# A minibinder against a helix-turn-helix regulator from Verrucomicrobiae

The target was a helix-turn-helix transcriptional regulator from Verrucomicrobiae, possibly a single domain of it: MPSAPDNHDAHDYAERIRERLPRRHQELRERCGLSMYALWLKCGVSRDTISRVEGGDTIPGVHVLARLAWGLGVTLEKFFGD

The starting binder had 64 residues: GSDFMSEAEFYVFLLGRAIERQGMSDRDYLRILEREIRDAERRGDRELVEVLRQKYEEVRRRLA

The predicted pose of the binder on its target:
């Protein structure tokens, strides 16, 4: 085991977020009542990028994540379920 | 900043968030990063090694 104080918890956290990201994004967007098109208009992130994120094909960069969170009306903390 | 990040970059980003949530010191953070680097080197995961080393230097600079 790594020597960190709850190191397997940190690893598990990262894996959980990675696995959940596509669905978490979709859930937040639908909760806001936003189509991918509407989110694009609001935050400037292209529809193709949003679709690929929700499909699990790609991981948005940190600045793109920030724009998505802003468009969805959440902090990054809430976006990841922190 | 790229519009996308790699699996390695995302893992290291999330690891940093987990470390902060646990309230670990930067010294403990460096120890974790050293272990992660060794493990990645054993697996031959060159991209993860590179990203981990970049984070290591960032944290190390904070301690200086």
């Amino acid at each position: 085991m790594p020597s960190a104080p709850d190191n397997h918890d940190a690893h598990d956290y990262a894996e959980r977020i990675r696995e959940r990201l596509p669905r978490r994004h979709q859930e937040l967007r639908e909760r806001c009542g936003l189509s991918m098109y509407a989110l694009w208009l609001k935050c400037g992130v292209s529809r193709d990028t949003i679709s690929r994120v929700e499909g699990g094909d790609t991981i948005p960069g940190v600045h793109v994540l920030a724009r998505l969170a802003w468009g969805l009306g959440v902090t990054l903390e809430k976006f990841f379920g922190d | 900043g790229s519009d996308f990040m790699s699996e390695a970059e995302f893992y290291v980003f999330l690891l940093g968030r987990a470390i902060e949530r646990q309230g670990m010191s930067d010294r403990d953070y460096l120890r974790i990063l050293e272990r992660e680097i060794r493990d990645a080197e054993r697996r031959g995961d060159r991209e993860l090694v590179e990203v981990l080393r970049q984070k290591y230097e960032e944290v190390r600079r904070r301690l200086a």

The binder's leading loop ran along the target's Thr58–Val62 loop, forming backbone hydrogen bonds from binder Asp3 to target Gly61 and from binder Met5 to target Ile59. Its first helix lay across a largely hydrophobic target surface that included Tyr13, Ala14, Ile17, Ile59, Val62 and Phe80.

All structures and outcomes here came from structure prediction, and none was checked by experiment. Each design was made by changing the best binder so far, the incumbent, and was compared with it.

## The leading loop and first helix

For the p.Asp3Glu/p.Tyr11Thr design, the predicted strength of binding grew. The longer Glu3 kept the backbone bond to target Gly61 and exchanged packing on target Val64 for a hydrogen bond to target Thr49. The smaller Thr11 stayed on target Ala14 but touched Ala10 in place of His11, which binder Arg43 now met. Binder Arg17 left target Phe80. This comparison could not divide the credit between the changes, and both were carried forward.

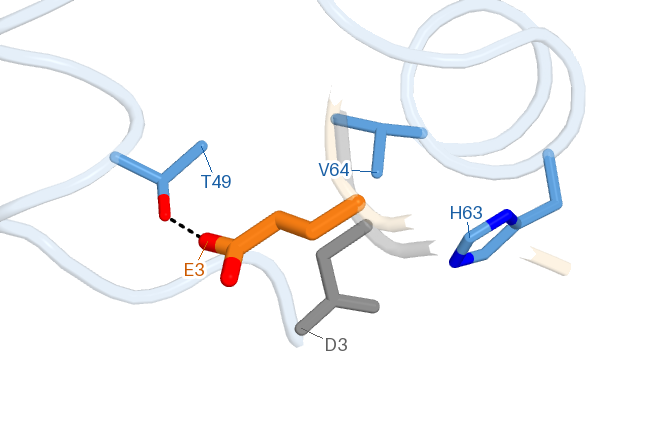
The p.Asp3Glu change near target Thr49, His63 and Val64, with the old side chain gray, the new one orange and target residues blue. In every panel, a dashed line is a polar contact in that particular model; the text goes by what most predictions agree on, which may be fewer bonds.

By the model's reckoning, p.Arg21Lys gave about as good a binder as the incumbent. In the first helix, Arg21 had rested against target Glu77, whereas lysine touched target Met1. The positive charge was conserved and the choice of partner seemed to matter little. Arginine stayed.

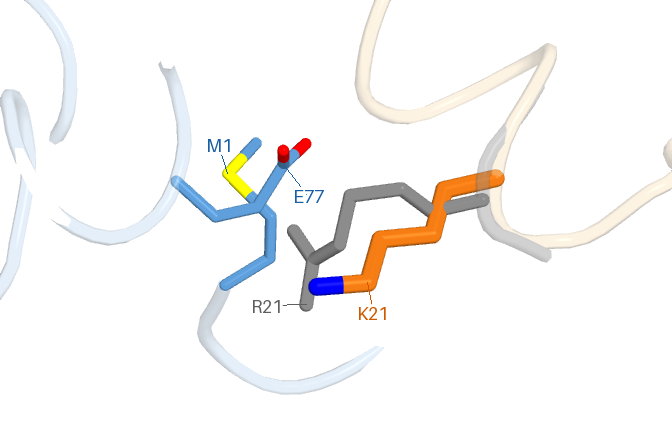
The p.Arg21Lys change with target Met1 and Glu77.

It appeared that p.Phe4Asn left predicted affinity far lower. The ring of Phe4 had lain against target Thr49 and Thr58, and without it the model could not place the binder reliably. A small amide probably could not cover the threonines' nonpolar faces or steady the binder's loop. The change was discarded.

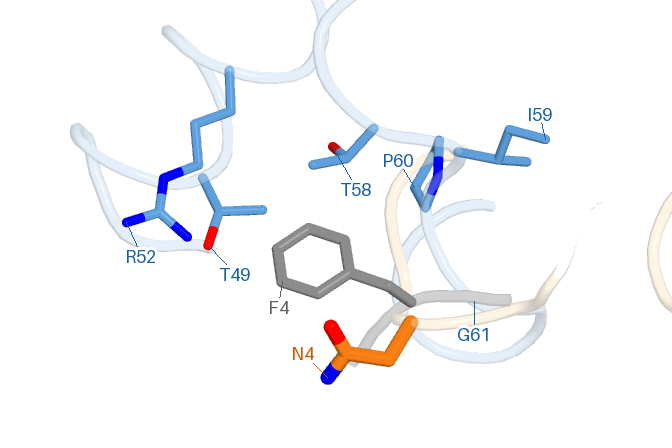
The p.Phe4Asn variant laid onto the earlier pose, near target Thr49, Arg52 and Thr58.

## The acidic edge and the hydrophobic centre

Computationally, the binder carrying p.Glu36Ile bound very unfavorably compared with the incumbent, and its position became uncertain. Glu36, in the second helix, had sat near the like charge of target Asp9, so removing it might have been expected to help. The contacts did not explain the loss, and glutamate was retained.

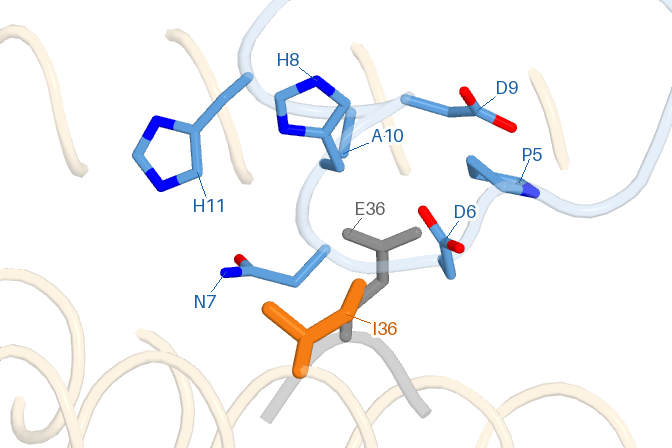
The p.Glu36Ile change beside the target segment from Pro5 to His11.

For p.Glu3Asn/p.Phe13His, the computed strength of binding shrank sharply, and no dependable arrangement emerged. Glu3 had bonded to target Thr49 and Gly61, while Phe13 had covered target Val62 and Phe80. A polar imidazole plausibly suited that greasy patch poorly, but neither change was tested alone. Both were dropped.

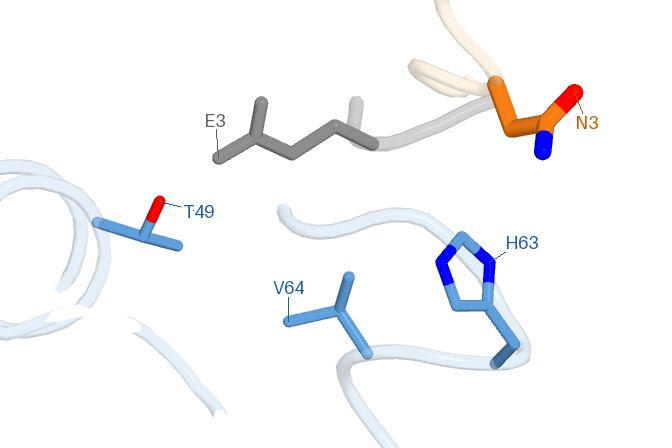
The p.Glu3Asn change laid onto the earlier pose, near target Thr49, His63 and Val64.

The model judged p.Asp39Asn a much stronger binder than the incumbent. Asp39, in the second helix, had made no lasting target contact, and asparagine only grazed target Asp9. Binder Glu36 now also packed against that aspartate, and binder Ala18 reached target Met1. Since an amide preserves aspartate's shape without its charge, reduced repulsion from the target's acidic edge was a likely cause. This design became the incumbent.

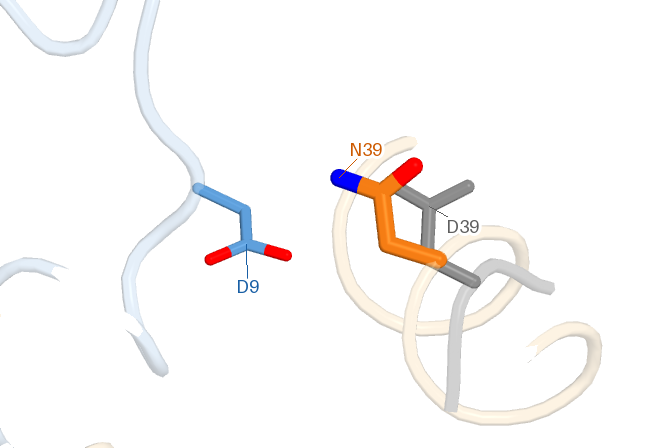
The p.Asp39Asn change beside target Asp9.

The change p.Arg35Met seemed to leave predicted affinity about where it was. Arg35, also in the second helix, had donated a hydrogen bond to the backbone of target Pro5. Methionine could not, and found no stable partner, although binder Ile32 gained contact with target Pro2. The bond was apparently dispensable, but the change was not adopted.

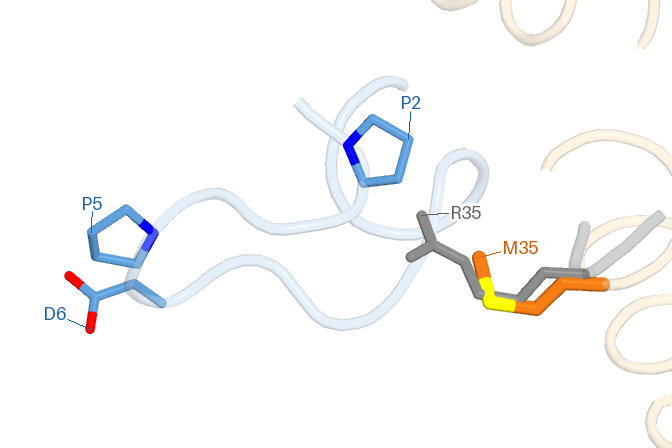
The p.Arg35Met change with target Pro2, Pro5 and Asp6.

In the calculation, the binder carrying p.Phe10Tyr bound far less favorably than the incumbent and had no well-defined placement. From the first helix, Phe10 had nestled among target Ile17, Arg18, Ile59 and Phe80. Tyrosine adds only a hydroxyl, which suggested that this pocket lacked room or a hydrogen-bonding partner for it. Phenylalanine stayed.

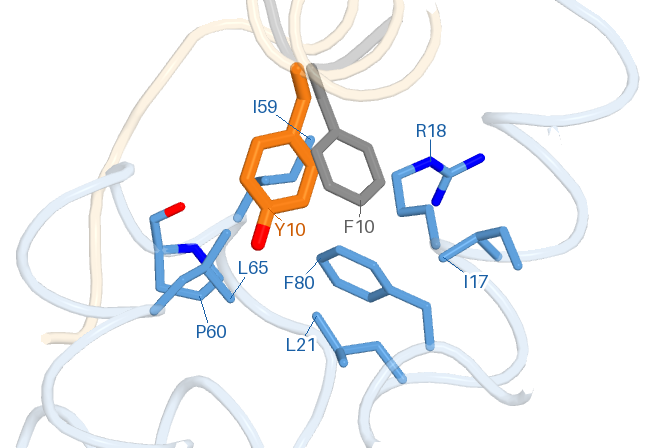
The p.Phe10Tyr variant laid onto the earlier pose, among target Ile17, Arg18, Ile59 and Phe80.

For p.Ile32Met, the modelled strength of binding persisted. Neither side chain at this second-helix position touched the target consistently, and binder Ala18 lost contact with target Met1. Exchanging one hydrophobic residue for another at the margin seemed to matter little, and the incumbent stood.

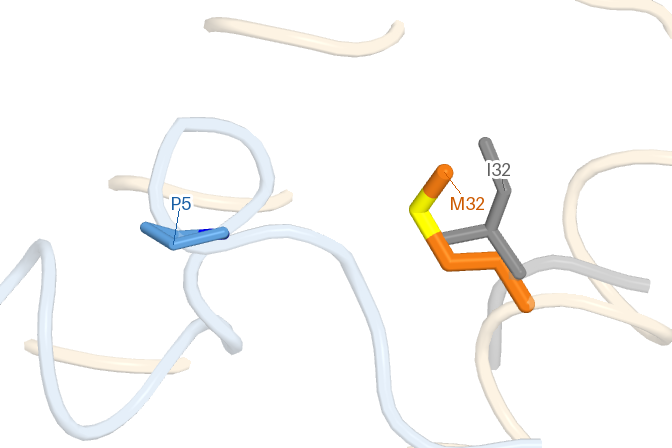
The p.Ile32Met change near target Pro5.

By the model's estimate, the reversion p.Glu3Asp bound about as well as the incumbent. Aspartate kept the backbone bond to target Gly61 and formed a hydrogen bond to target His63 instead of Thr49. Either acid therefore served, hinting that the first design's gain owed more to Thr11, although the background had since changed. Glu3 remained.

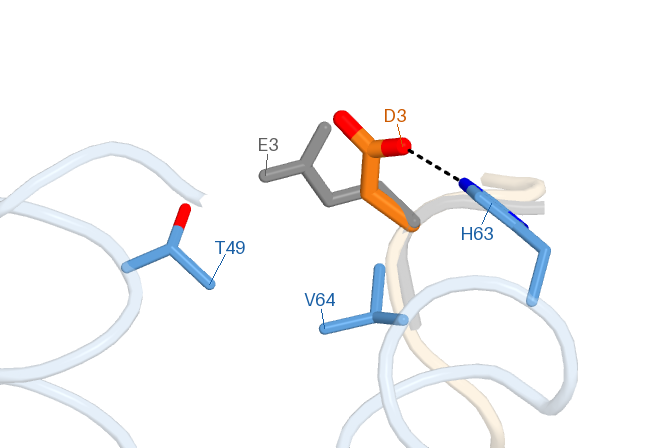
The p.Glu3Asp change with target Thr49, His63 and Val64.

## Around target His11

It appeared that p.Asp45Asn left predicted affinity higher. This residue, in the loop after the second helix, only brushed target His11 in either form. Nearby, however, binder Arg43 gained a hydrogen bond to that histidine and a salt bridge to target Asp12. Removing a negative charge may have freed the arginine to face the target, or eased repulsion from its acids. The change was carried forward.

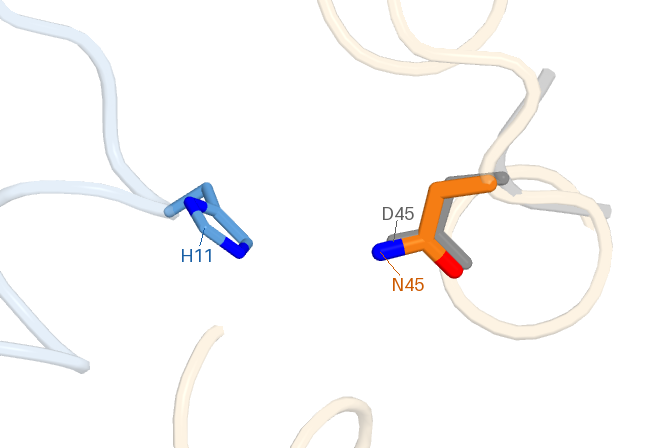
The p.Asp45Asn change beside target His11.

Computationally, the binder carrying p.Gly1Gln/p.Arg43Asn compared unfavorably with the incumbent. At the binder's tip, Gln1 packed against and hydrogen-bonded to target His63, which glycine had scarcely reached. Asn43, however, lost the arginine's salt bridges to target Asp9 and Asp12 and its hold on His11, and binder Asn39 slipped off target Asp9. These losses were the likelier cause, though the pairing left that unproven. Neither change was kept.

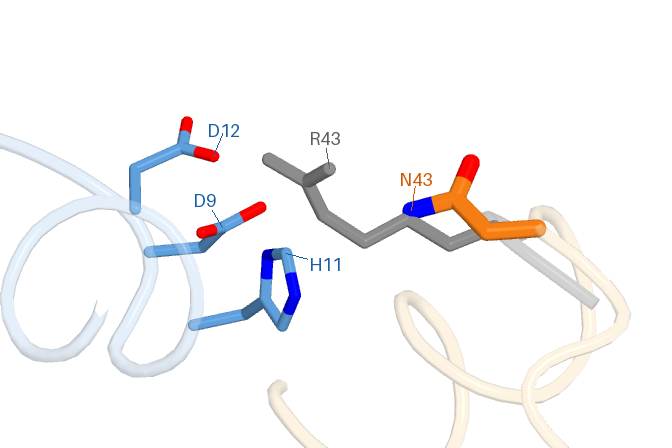
The p.Arg43Asn change with target Asp9, His11 and Asp12.

For p.Glu7Phe, the predicted strength of binding grew. At the start of the first helix, Glu7 had touched target Ile59 and formed a salt bridge with target Arg18. Phenylalanine gave up the bridge but lay against both residues and extended to target His11, Ala14 and Glu15, while binder Leu48 also met target His11. The broader packing evidently outweighed the ion pair, and this design became the incumbent.

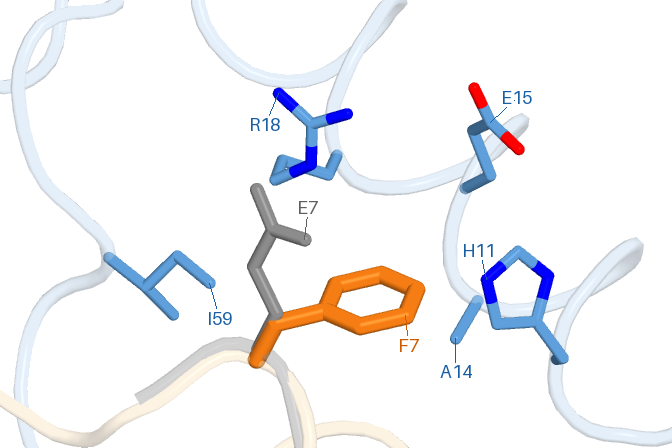
The p.Glu7Phe change among target His11, Ala14, Glu15, Arg18 and Ile59.

## The target's Phe80, Asp9 and Ile59

Tried again with Phe7 present, p.Phe10Tyr was, by the model's reckoning, a far weaker binder than the incumbent. This time the ring could be located against target Ile17, Arg18 and Ile59, but it had lost target Phe80. The result in both backgrounds supported the inference that the pocket disfavored a hydroxyl. Phe10 was retained.

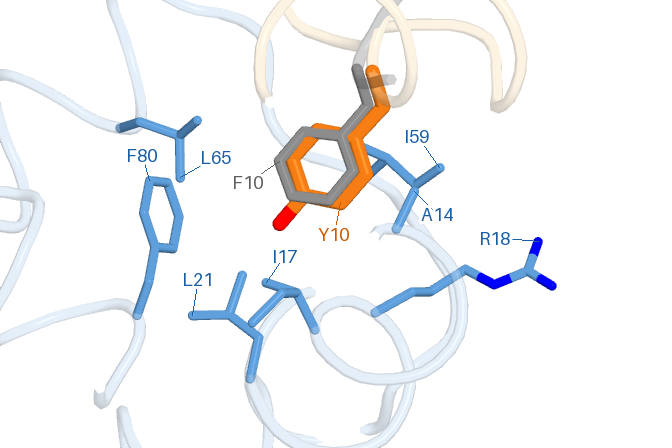
The p.Phe10Tyr change among target Ile17, Arg18, Ile59 and Phe80.

The change p.Asn39Phe seemed to leave computed affinity where it was. Phenylalanine rested on target Asp9 as asparagine had, and binder Leu15 picked up target Met1. That two such different neutral residues performed alike suggested that the absence of negative charge mattered more than shape. Asn39 stayed.

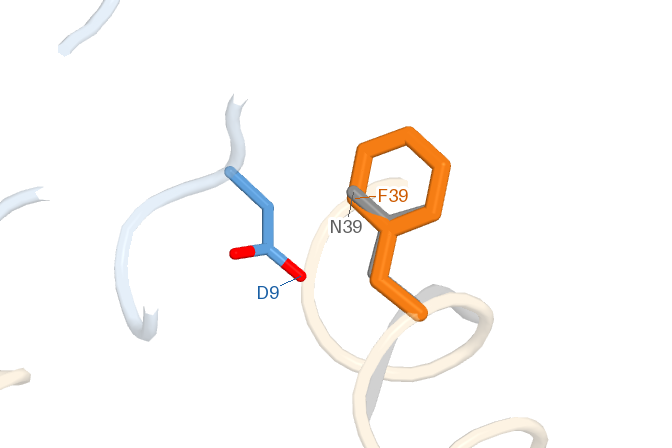
The p.Asn39Phe change beside target Asp9.

In the model, the binder carrying p.Arg43Gln bound less favorably than the incumbent. Glutamine only skimmed target Asp9 and His11, forfeiting the salt bridges to Asp9 and Asp12 and the hydrogen bond to His11. Binder Asn39 again lost target Asp9. This single change implicated the arginine itself, presumably through its charge and reach, and was not kept.

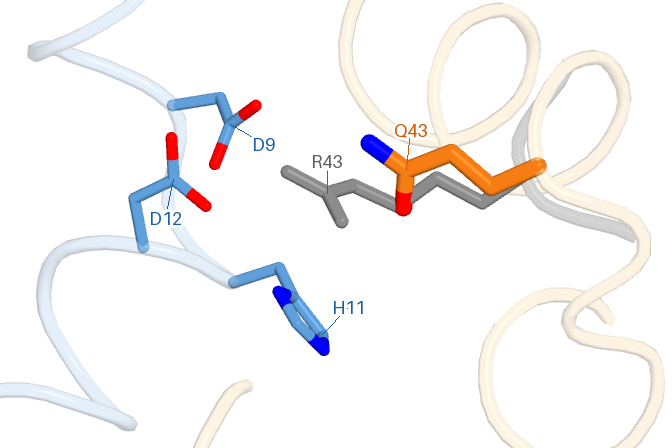
The p.Arg43Gln change with target Asp9, His11 and Asp12.

For p.Ser6Val, the predicted strength of binding shrank greatly, and the model found no convincing placement. Ser6 had made only glancing contact with target Ile59, too little to explain this. Serine just before a helix often caps it with a hydrogen bond, which valine cannot do, so the binder's local structure may have suffered. The change was discarded.

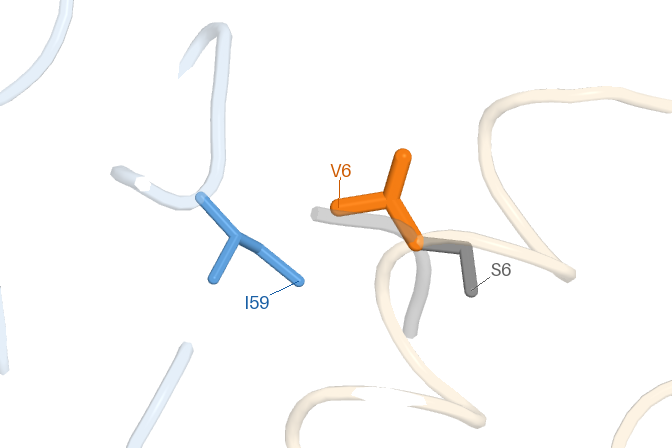
The p.Ser6Val variant laid onto the earlier pose, near target Ile59.

## The interface as a whole

The best design carried p.Asp3Glu/p.Glu7Phe/p.Tyr11Thr/p.Asp39Asn/p.Asp45Asn. It had a confidently modelled interface and was predicted to bind far better than the starting binder.

Its sequence was: GSEFMSFAEFTVFLLGRAIERQGMSDRDYLRILEREIRNAERRGNRELVEVLRQKYEEVRRRLA

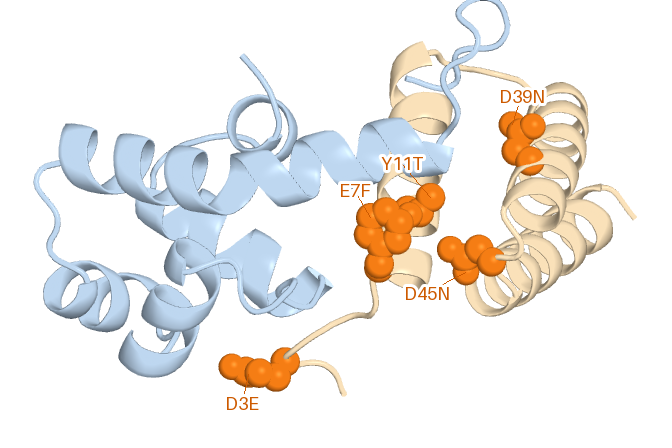
The whole final complex, with the target pale blue, the binder pale orange and side chains that differ from the start as orange spheres.

The predictions favored a leading loop paired with the target's backbone through binder positions 3 and 5, with either acid at 3, phenylalanine at 4 and serine at 6. On the first helix, they favored phenylalanine at 7 over target Ala14 and Arg18, and phenylalanine at 10 between target Ile17, Ile59 and Phe80. Binder Phe13 and Leu14 completed the hydrophobic face, and the small Thr11 probably helped, though none was tested alone.

At the target's acidic edge, the predictions favored arginine at binder position 43 and neutral residues at 39 and 45. Binder Glu36 was an exception to this preference against acids, perhaps because it could hydrogen-bond to the backbone of target Ala10, as it did in the final model. Positions 21, 32 and 35 tolerated the changes tried. The substitutions to avoid, on these predictions, were asparagine at 4, valine at 6, tyrosine at 10, isoleucine at 36 and a neutral amide in place of Arg43.